# Editing a nanobody against an Achromobacter tyrosine recombinase

The target is a Tyr recombinase domain-containing protein from Achromobacter, possibly just one domain of it. All structures and binding outcomes here are computed predictions, with no experimental affinity data behind them.

Target sequence: MSEVLQVVQHIDEHFNAIWRNYFEVAFFTGVRPSEQIALQWPRVDLSREQIRIDRALVRRHNKATKTYKSRDVDLQGPALEAIRRQRQLTFEPGGHVFLNPETGKPFVDTADAVRKVLRPTLAALGIREAALYAEHLPPPEA

Starting nanobody: QVQLQESGGGLVQPGGSLRLSCAASGTDLSLKFVGWYRQAPGKERELVASIIRESITNYAESVEGRFTISRDNVKNTLYLQMNSLKPEDTAMYYCRDEKTGSWGQGTQVTVSS

Backbone model:
């Protein structure tokens, strides 16, 4: 709990609102990075406080959608608030929930989140990456 | 580096209008992903309005229909037109470049009779 809050606070202070919201959703829902960057606004149901995970980005293509078993994921407190804040930043009908701050477009892979944001943040805070994956994130995708 | 300077705040009566400006300068300027935030005394800073790419805008529910965000890419300036101002709009207003995370220093808006 405290390590996750330190990470989120550091990202909010030293990066931007998009990355802060991204990691709050990641930490508090446990969805895979490839699923999260594929998430679109029609799959977000704020009245039910849920998101539908029905696709993932695979090799820069969203081609696994028909064979991907969908699930509903509850948005608990911090993740729900992060989605509400994110909507104020990036909502457009049919658009992606998370956009690359550098380009304003959907992410083409998951590398930026880890390499540009998470690892520098963990280094700055002295937090070991393996401990974070063991407790708060799904295993890294190969 | 992006440097942001807000202006246009002031004291206004309820129902009045103000136009805030945010002048951007520095290297690698882009106003493609920008927003206005506000912070009232004793409250957390909240997003008020944002613009992504060239024309996609989003607003906080409390200001929708009253506030309009816009930009001038020639002048590298972001604007917030605030109409029908209410005492609840009293706050320090900040612009932010979401690409770099840079903040301006803020401009005070006070809505009081």
């Amino acid at each position: 709990m405290s390590e996750v809050l330190q990470v989120v606070q550091h990202i909010d202070e030293h990066f931007n609102a998009i990355w802060r919201n991204y990691f709050e959703v990641a930490f508090f829902t446990g969805v895979r990075p490839s699923e999260q960057i594929a998430l679109q606004w029609p799959r977000v149901d704020l009245s039910r406080e849920q998101i539908r995970i029905d696709r993932a980005l695979v090799r820069r293509h969203n081609k696994a959608t028909k064979t991907y078993k969908s699930r509903d994921v509850d948005l608990q407190g911090p993740a729900l608030e992060a989605i509400r804040r994110q909507r104020q930043l990036t909502f457009e009908p049919g658009g992606h929930v998370f956009l690359n701050p550098e380009t304003g477009k959907p992410f083409v892979d998951t590398a930026d989140a880890v390499r540009k944001v998470l690892r520098p943040t963990l280094a700055a805070l002295g937090i070991r990456e393996a401990a974070l994956y063991a407790e708060h994130l799904p295993p890294p995708e190969a | 580096q992006v440097q942001l300077q807000e202006s246009g705040g002031g004291l206004v009566q309820p129902g009045g209008s103000l136009r805030l400006s945010c002048a951007a300068s520095g290297t690698d300027l882009s106003l493609k992903f920008v927003g206005w935030y506000r912070q009232a005394p004793g409250k957390e800073r909240e997003l008020v309005a944002s613009i992504i790419r060239e024309s996609i805008t989003n607003y906080a529910e409390s200001v929708e229909g009253r506030f309009t965000i816009s930009r001038d890419n020639v002048k590298n300036t972001l604007y917030l037109q605030m109409n029908s101002l209410k005492p609840e709009d009293t706050a320090m207003y900040y612009c932010r470049d979401e690409k770099t995370g840079s903040w301006g220093q803020g401009t005070q808006v006070t809505v009081s009779s």

Numbering runs sequentially along each chain and follows no antibody scheme. Edited residues always belong to the binder.

The starting nanobody's CDR2 lies along target residues 88–92. Ser50 hydrogen-bonds to the backbone of target Gln88 and Leu89, Asn58 bonds to that of target Phe91, and Arg53 forms a salt bridge with target Glu92. In CDR3, Arg96 and Glu98 engage target Asp12, Asn16 and Ala17. CDR1's Phe33 rests against target Ile18 and Pro101.

Each candidate is compared with the parent sequence, the best design so far, and its edits carry forward only if it does better.

## Candidate 1

Ile56 to His, Asn58 to Arg and Arg96 to Asn together reduce predicted binding. The model cannot place this candidate reliably. In the parent, Ile56 leans on target Glu92, while Asn58 and Arg96 bond to the backbone of target Phe91 and Asp12. Such bonds need the right reach, so lengthening one side chain and shortening the other may disturb both.

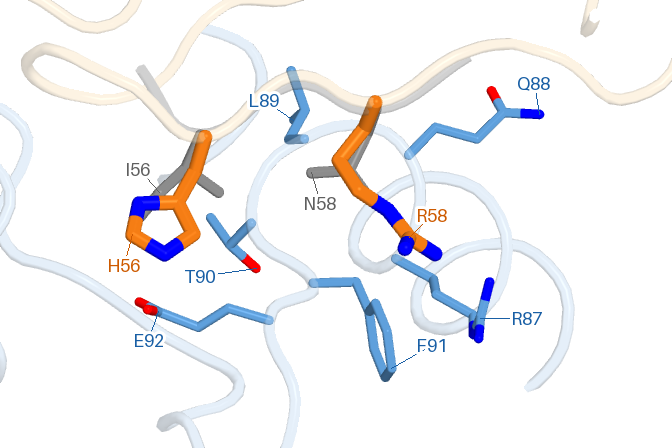
Asn58 to Arg and Ile56 to His are overlaid on the parent's pose near target Phe91 and Glu92, with old side chains gray, new ones orange and target residues blue. In every panel, a dashed line is a polar contact in that particular model; the discussion ignores those that don't recur across predictions.

## Candidate 2

With Ile52 to Leu, Ser55 to Asp and Lys99 to Arg, predicted affinity is higher. Leu52 keeps the contact with target Thr90 and also reaches hydrophobic Leu99. Lys99 simply lay against target Glu102, whereas Arg99 adds a salt bridge. Position 55 makes no lasting contact either way. Better packing and charge pairing could both contribute, and this becomes the parent sequence.

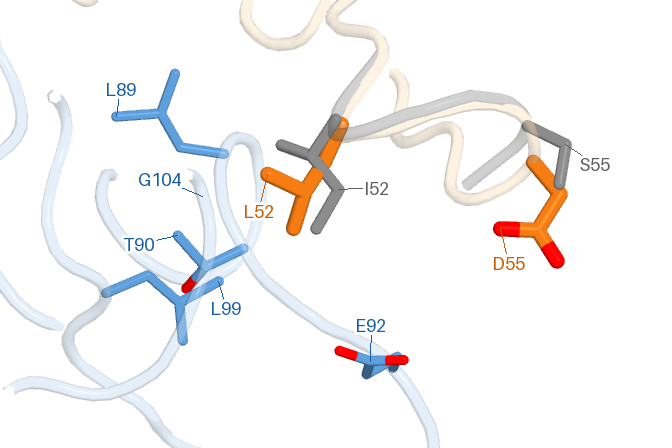
Ile52 to Leu and Ser55 to Asp appear with target Thr90, Glu92 and Leu99.

## Candidate 3

Ser50 to Met, Leu52 to Asp and Gly101 to Ala are predicted to weaken binding greatly. No dependable pose emerges. Methionine lacks the hydroxyl that Ser50 offers the backbone of target Gln88, and aspartate puts a charge where Leu52 meets target Thr90 and Leu99. Either could be costly. Gly101 only grazes target Phe15 and Asn16 in the parent.

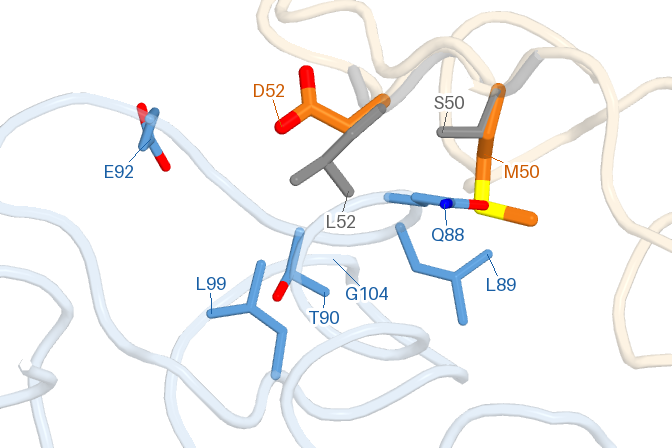
Leu52 to Asp and Ser50 to Met are superimposed on the parent's pose beside target Gln88, Thr90 and Leu99.

## Candidate 4

After Lys32 to Arg, Phe33 to Ile and Ile56 to Arg, predicted binding is improved. Phe33 touched target Ile18, Leu89 and Pro101; the smaller, still hydrophobic Ile33 sits against Leu89, Leu99 and Gly104. Arg56 adds a salt bridge to the existing contact with target Glu92, and Arg32 newly brushes target Glu102.

There are trade-offs. Leu52 exchanges target Leu99 for Glu92, while Arg53 loses its bonds to target Glu92 and Gly104 and lies near the like-charged Lys105. The gains apparently outweigh these costs, and all three edits carry forward.

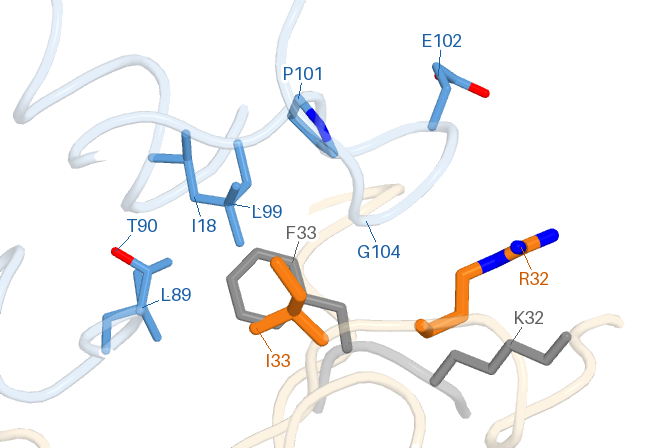
Phe33 to Ile and Lys32 to Arg are shown with target Leu89, Leu99, Glu102 and Gly104.

## Candidate 5

Ser50 to Asn with Arg56 to Ile gives a much lower predicted affinity. The binder's placement becomes uncertain. Isoleucine cannot form a salt bridge with target Glu92, but earlier parents docked with Ile56. Suspicion therefore leans toward Asn50, which may be too bulky to reproduce serine's bonds to the backbone of target Gln88 and Leu89.

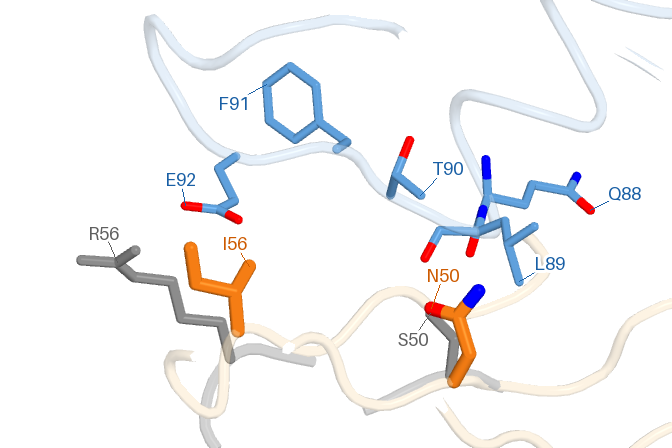
Ser50 to Asn and Arg56 to Ile are laid over the parent's pose near target Gln88, Leu89 and Glu92.

## Candidate 6

Combining Ile33 to Val, Arg56 to His and Asn58 to Thr sharply reduces predicted binding. The model settles on no reliable arrangement. Each edit shortens a side chain's reach: Ile33's toward target Leu89 and Leu99, Arg56's toward Glu92 and Asn58's toward the Phe91 backbone. Their separate effects cannot be untangled.

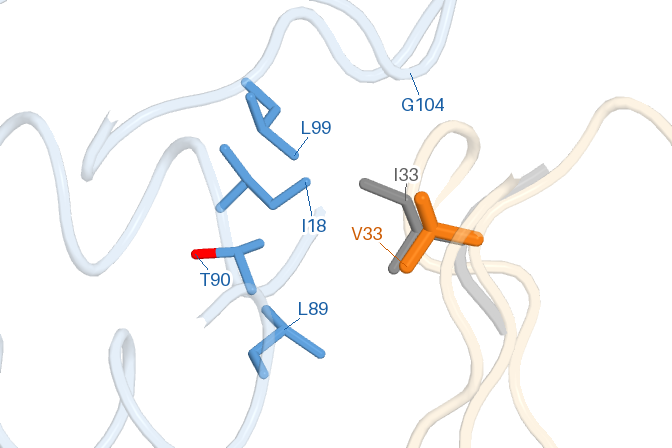
Ile33 to Val is mapped onto the parent's pose among target Leu89, Leu99 and Gly104.

## Candidate 7

Ile33 to Val and Asn58 to Gln are predicted to weaken binding severely. The pose is unreliable even with Arg56 retained. Valine removes a carbon from the packing against target Leu89 and Leu99, while glutamine adds one to the side chain that bonds to target Phe91. Both edits preserve the chemistry, suggesting that exact fit matters at one or both sites.

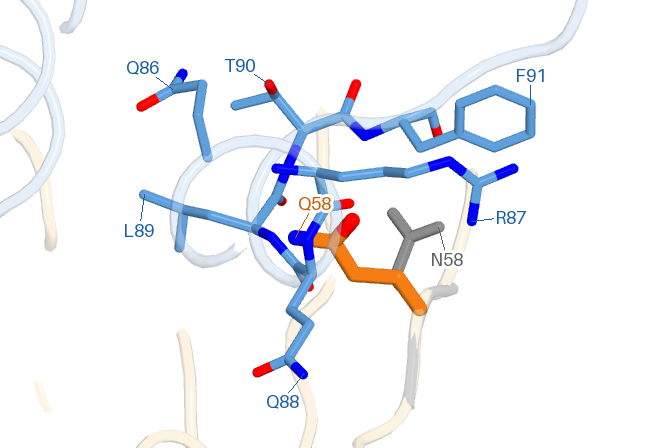
Asn58 to Gln is drawn on the parent's pose beside target Gln88 and Phe91.

## Candidate 8

For Ser50 to Asp, Arg53 to Lys and Glu98 to Asn, predicted affinity is far lower. No trustworthy complex results. A charged aspartate cannot donate hydrogen bonds to backbone carbonyls as serine can. Asparagine may fall short of the backbone of target Ala17, which Glu98 reaches, and Lys53 keeps a positive charge near target Lys105.

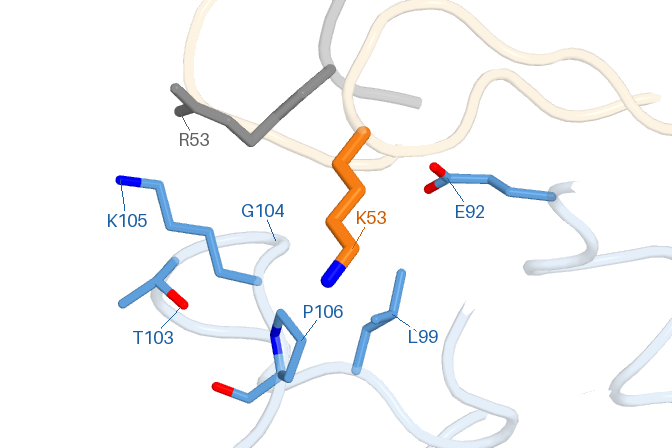
Arg53 to Lys is overlaid on the parent's pose near target Gly104 and Lys105.

## Candidate 9

Thr100 to Ser, on its own, improves predicted binding. Both side chains only skim target Phe15, and elsewhere Leu52 loses its contact with target Glu92. The edit removes a methyl group at the interface's edge, but the contacts do not explain the gain. Ser100 joins the parent sequence.

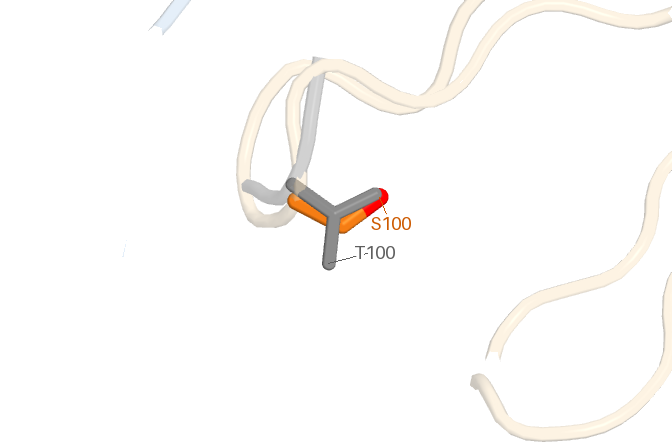
Thr100 to Ser is shown with no target residue close enough to draw.

## Candidate 10

Leu31 to Asn and Val34 to Met are predicted to strengthen binding. Position 31 has only a glancing contact with target Thr103 before and after, and position 34 has no steady contact. Elsewhere, Gly101 gains a backbone-to-backbone hydrogen bond with target Phe15, and Leu52 returns to target Glu92. The benefit may be indirect, through how the loops settle. Both edits are kept.

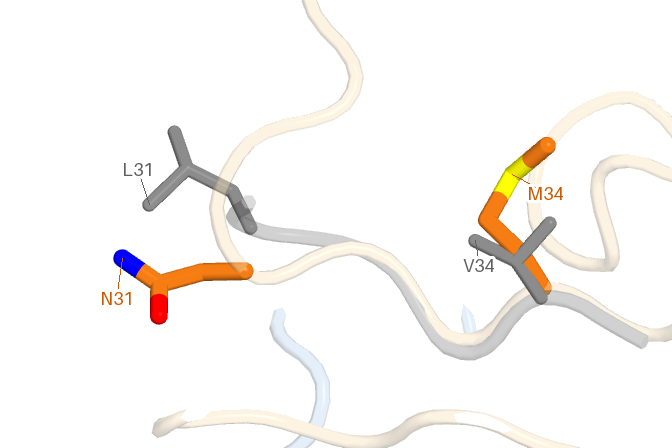
Leu31 to Asn and Val34 to Met appear with no target residue near enough to include.

## Candidate 11

With Asn31 to Tyr, Asn58 to Met and Arg99 to Thr, predicted binding is greatly reduced. The docking is uncertain. Methionine lacks the amide that bonds to the backbone of target Phe91, and threonine cannot replace Arg99's salt bridge with target Glu102. These seem likelier causes than the added bulk at peripheral position 31.

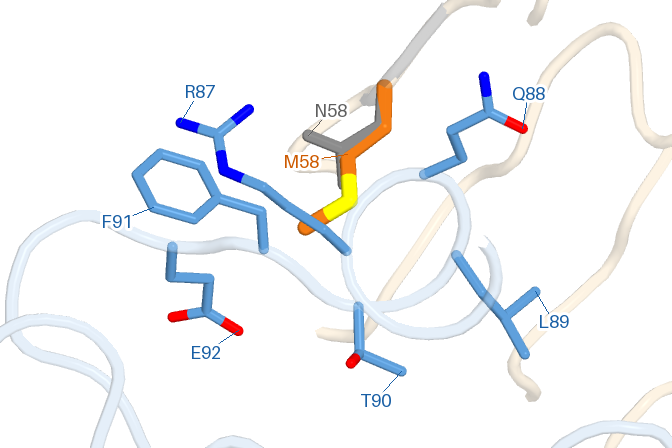
Asn58 to Met is superimposed on the parent's pose beside target Phe91.

## Candidate 12

Ser50 to Asn and Glu98 to Lys lower predicted affinity substantially. The model finds no convincing placement. Glu98 lies against target Asn16 and Leu89 and hydrogen-bonds to the Ala17 backbone, probably accepting from its NH, which lysine's side chain cannot do. Asn50 also appeared in candidate 5, so the charge reversal need not be the sole cause.

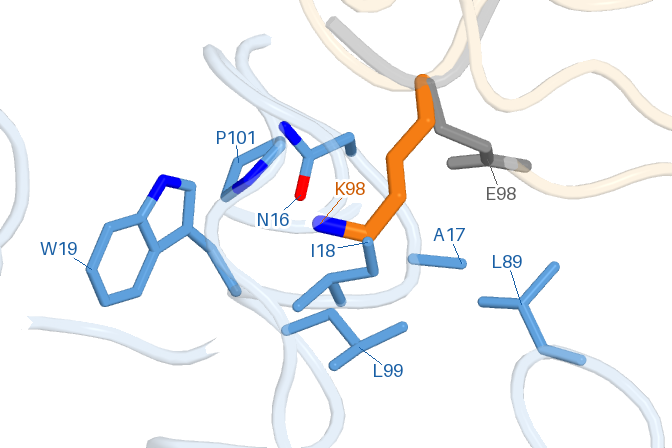
Glu98 to Lys is laid over the parent's pose near target Asn16, Ala17 and Leu89.

## Candidate 13

Leu52 to Lys, Arg56 to Ser and Glu98 to Gln are predicted to weaken binding markedly. The binder has no well-defined position. Lysine brings a charge to Leu52's contact with target Thr90, and serine is probably too short to rest on target Glu92 as Arg56 does. Glutamine preserves Glu98's length but, being neutral, may bond less well to target Ala17.

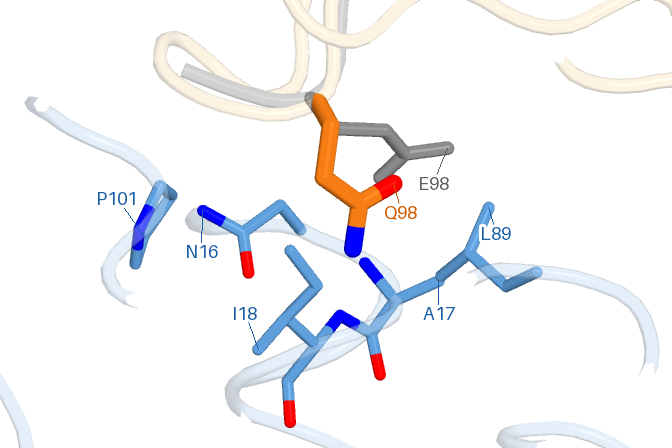
Glu98 to Gln is mapped onto the parent's pose beside target Asn16 and Ala17.

## Candidate 14

Predicted affinity is much lower with Arg56 to Lys and Glu98 to Tyr. The resulting pose is doubtful. Lysine retains a long, positive side chain for target Glu92, making it the milder edit. Tyrosine swaps a carboxylate for a bulky ring near target Ala17 and Leu89 and is the likelier, though unproven, cause.

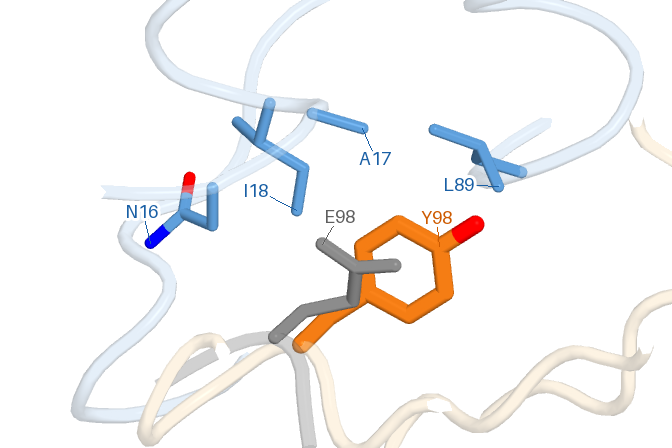
Glu98 to Tyr is shown with target Asn16, Ala17, Ile18 and Leu89.

## Candidate 15

Ser50 to Thr, Glu98 to Asp and Gly101 to Thr strongly reduce predicted binding. No pose can be trusted. Thr50 keeps the hydroxyl but may crowd target Leu89, and Asp98 keeps the charge with less reach toward target Ala17. Threonine at 101 could restrict the backbone shape that lets glycine bond to target Phe15.

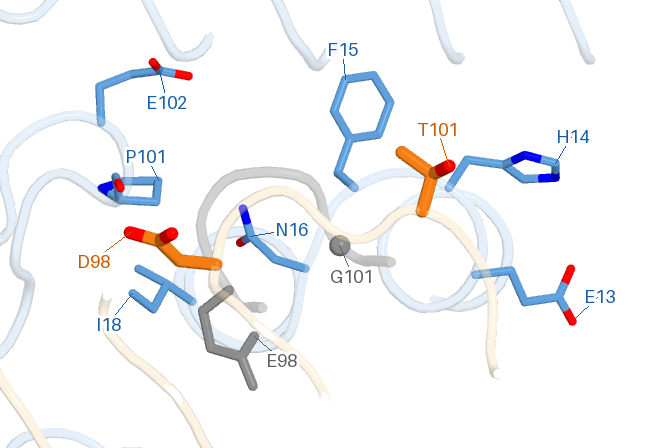
Glu98 to Asp and Gly101 to Thr are overlaid on the parent's pose near target Phe15 and Asn16.

## What this target wants

Candidate 10 is the best design overall, with a confidently modelled interface and a much higher predicted affinity than the starting nanobody.

Final sequence: QVQLQESGGGLVQPGGSLRLSCAASGTDLSNRIMGWYRQAPGKERELVASILREDRTNYAESVEGRFTISRDNVKNTLYLQMNSLKPEDTAMYYCRDERSGSWGQGTQVTVSS

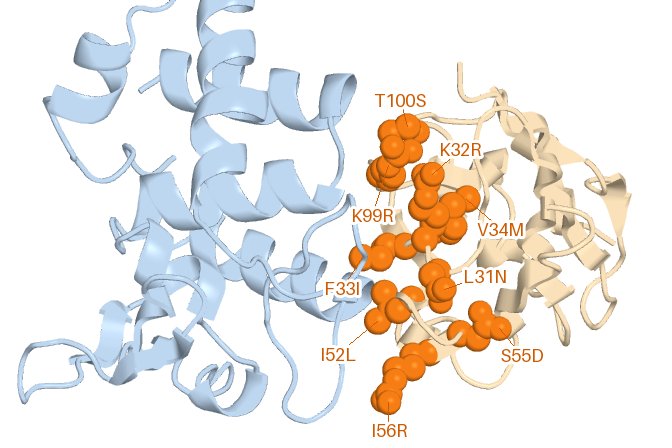
The final complex shows the target in pale blue, the binder in pale orange and side chains that differ from the start as orange spheres.

The predictions favor precisely sized polar side chains facing the target's backbone: small Ser50 for Gln88 and Leu89, the Asn58 amide for Phe91, and the Glu98 carboxylate for Ala17. Every candidate that changes one of these fares worse, although always with other edits present. Gly101 supplies a further backbone bond to target Phe15.

They also favor hydrophobic packing, with Ile33 against target Ile18, Leu89 and Leu99, framework Leu47 against Gln88 and Leu89, and Leu52 against Thr90. Arginines suit the target's acidic residues: Arg96 and Arg99 form salt bridges with Asp12 and Glu102, while Arg56 rests on Glu92 without a salt bridge in the final model.

The modelled outcomes argue against charge at binder position 52, shorter side chains at 33, 96 or 99, and replacing Gly101. Even conservative swaps at 50, 58 and 98 look risky, whereas the margins, around positions 31, 34 and 100, offer room for predicted gains.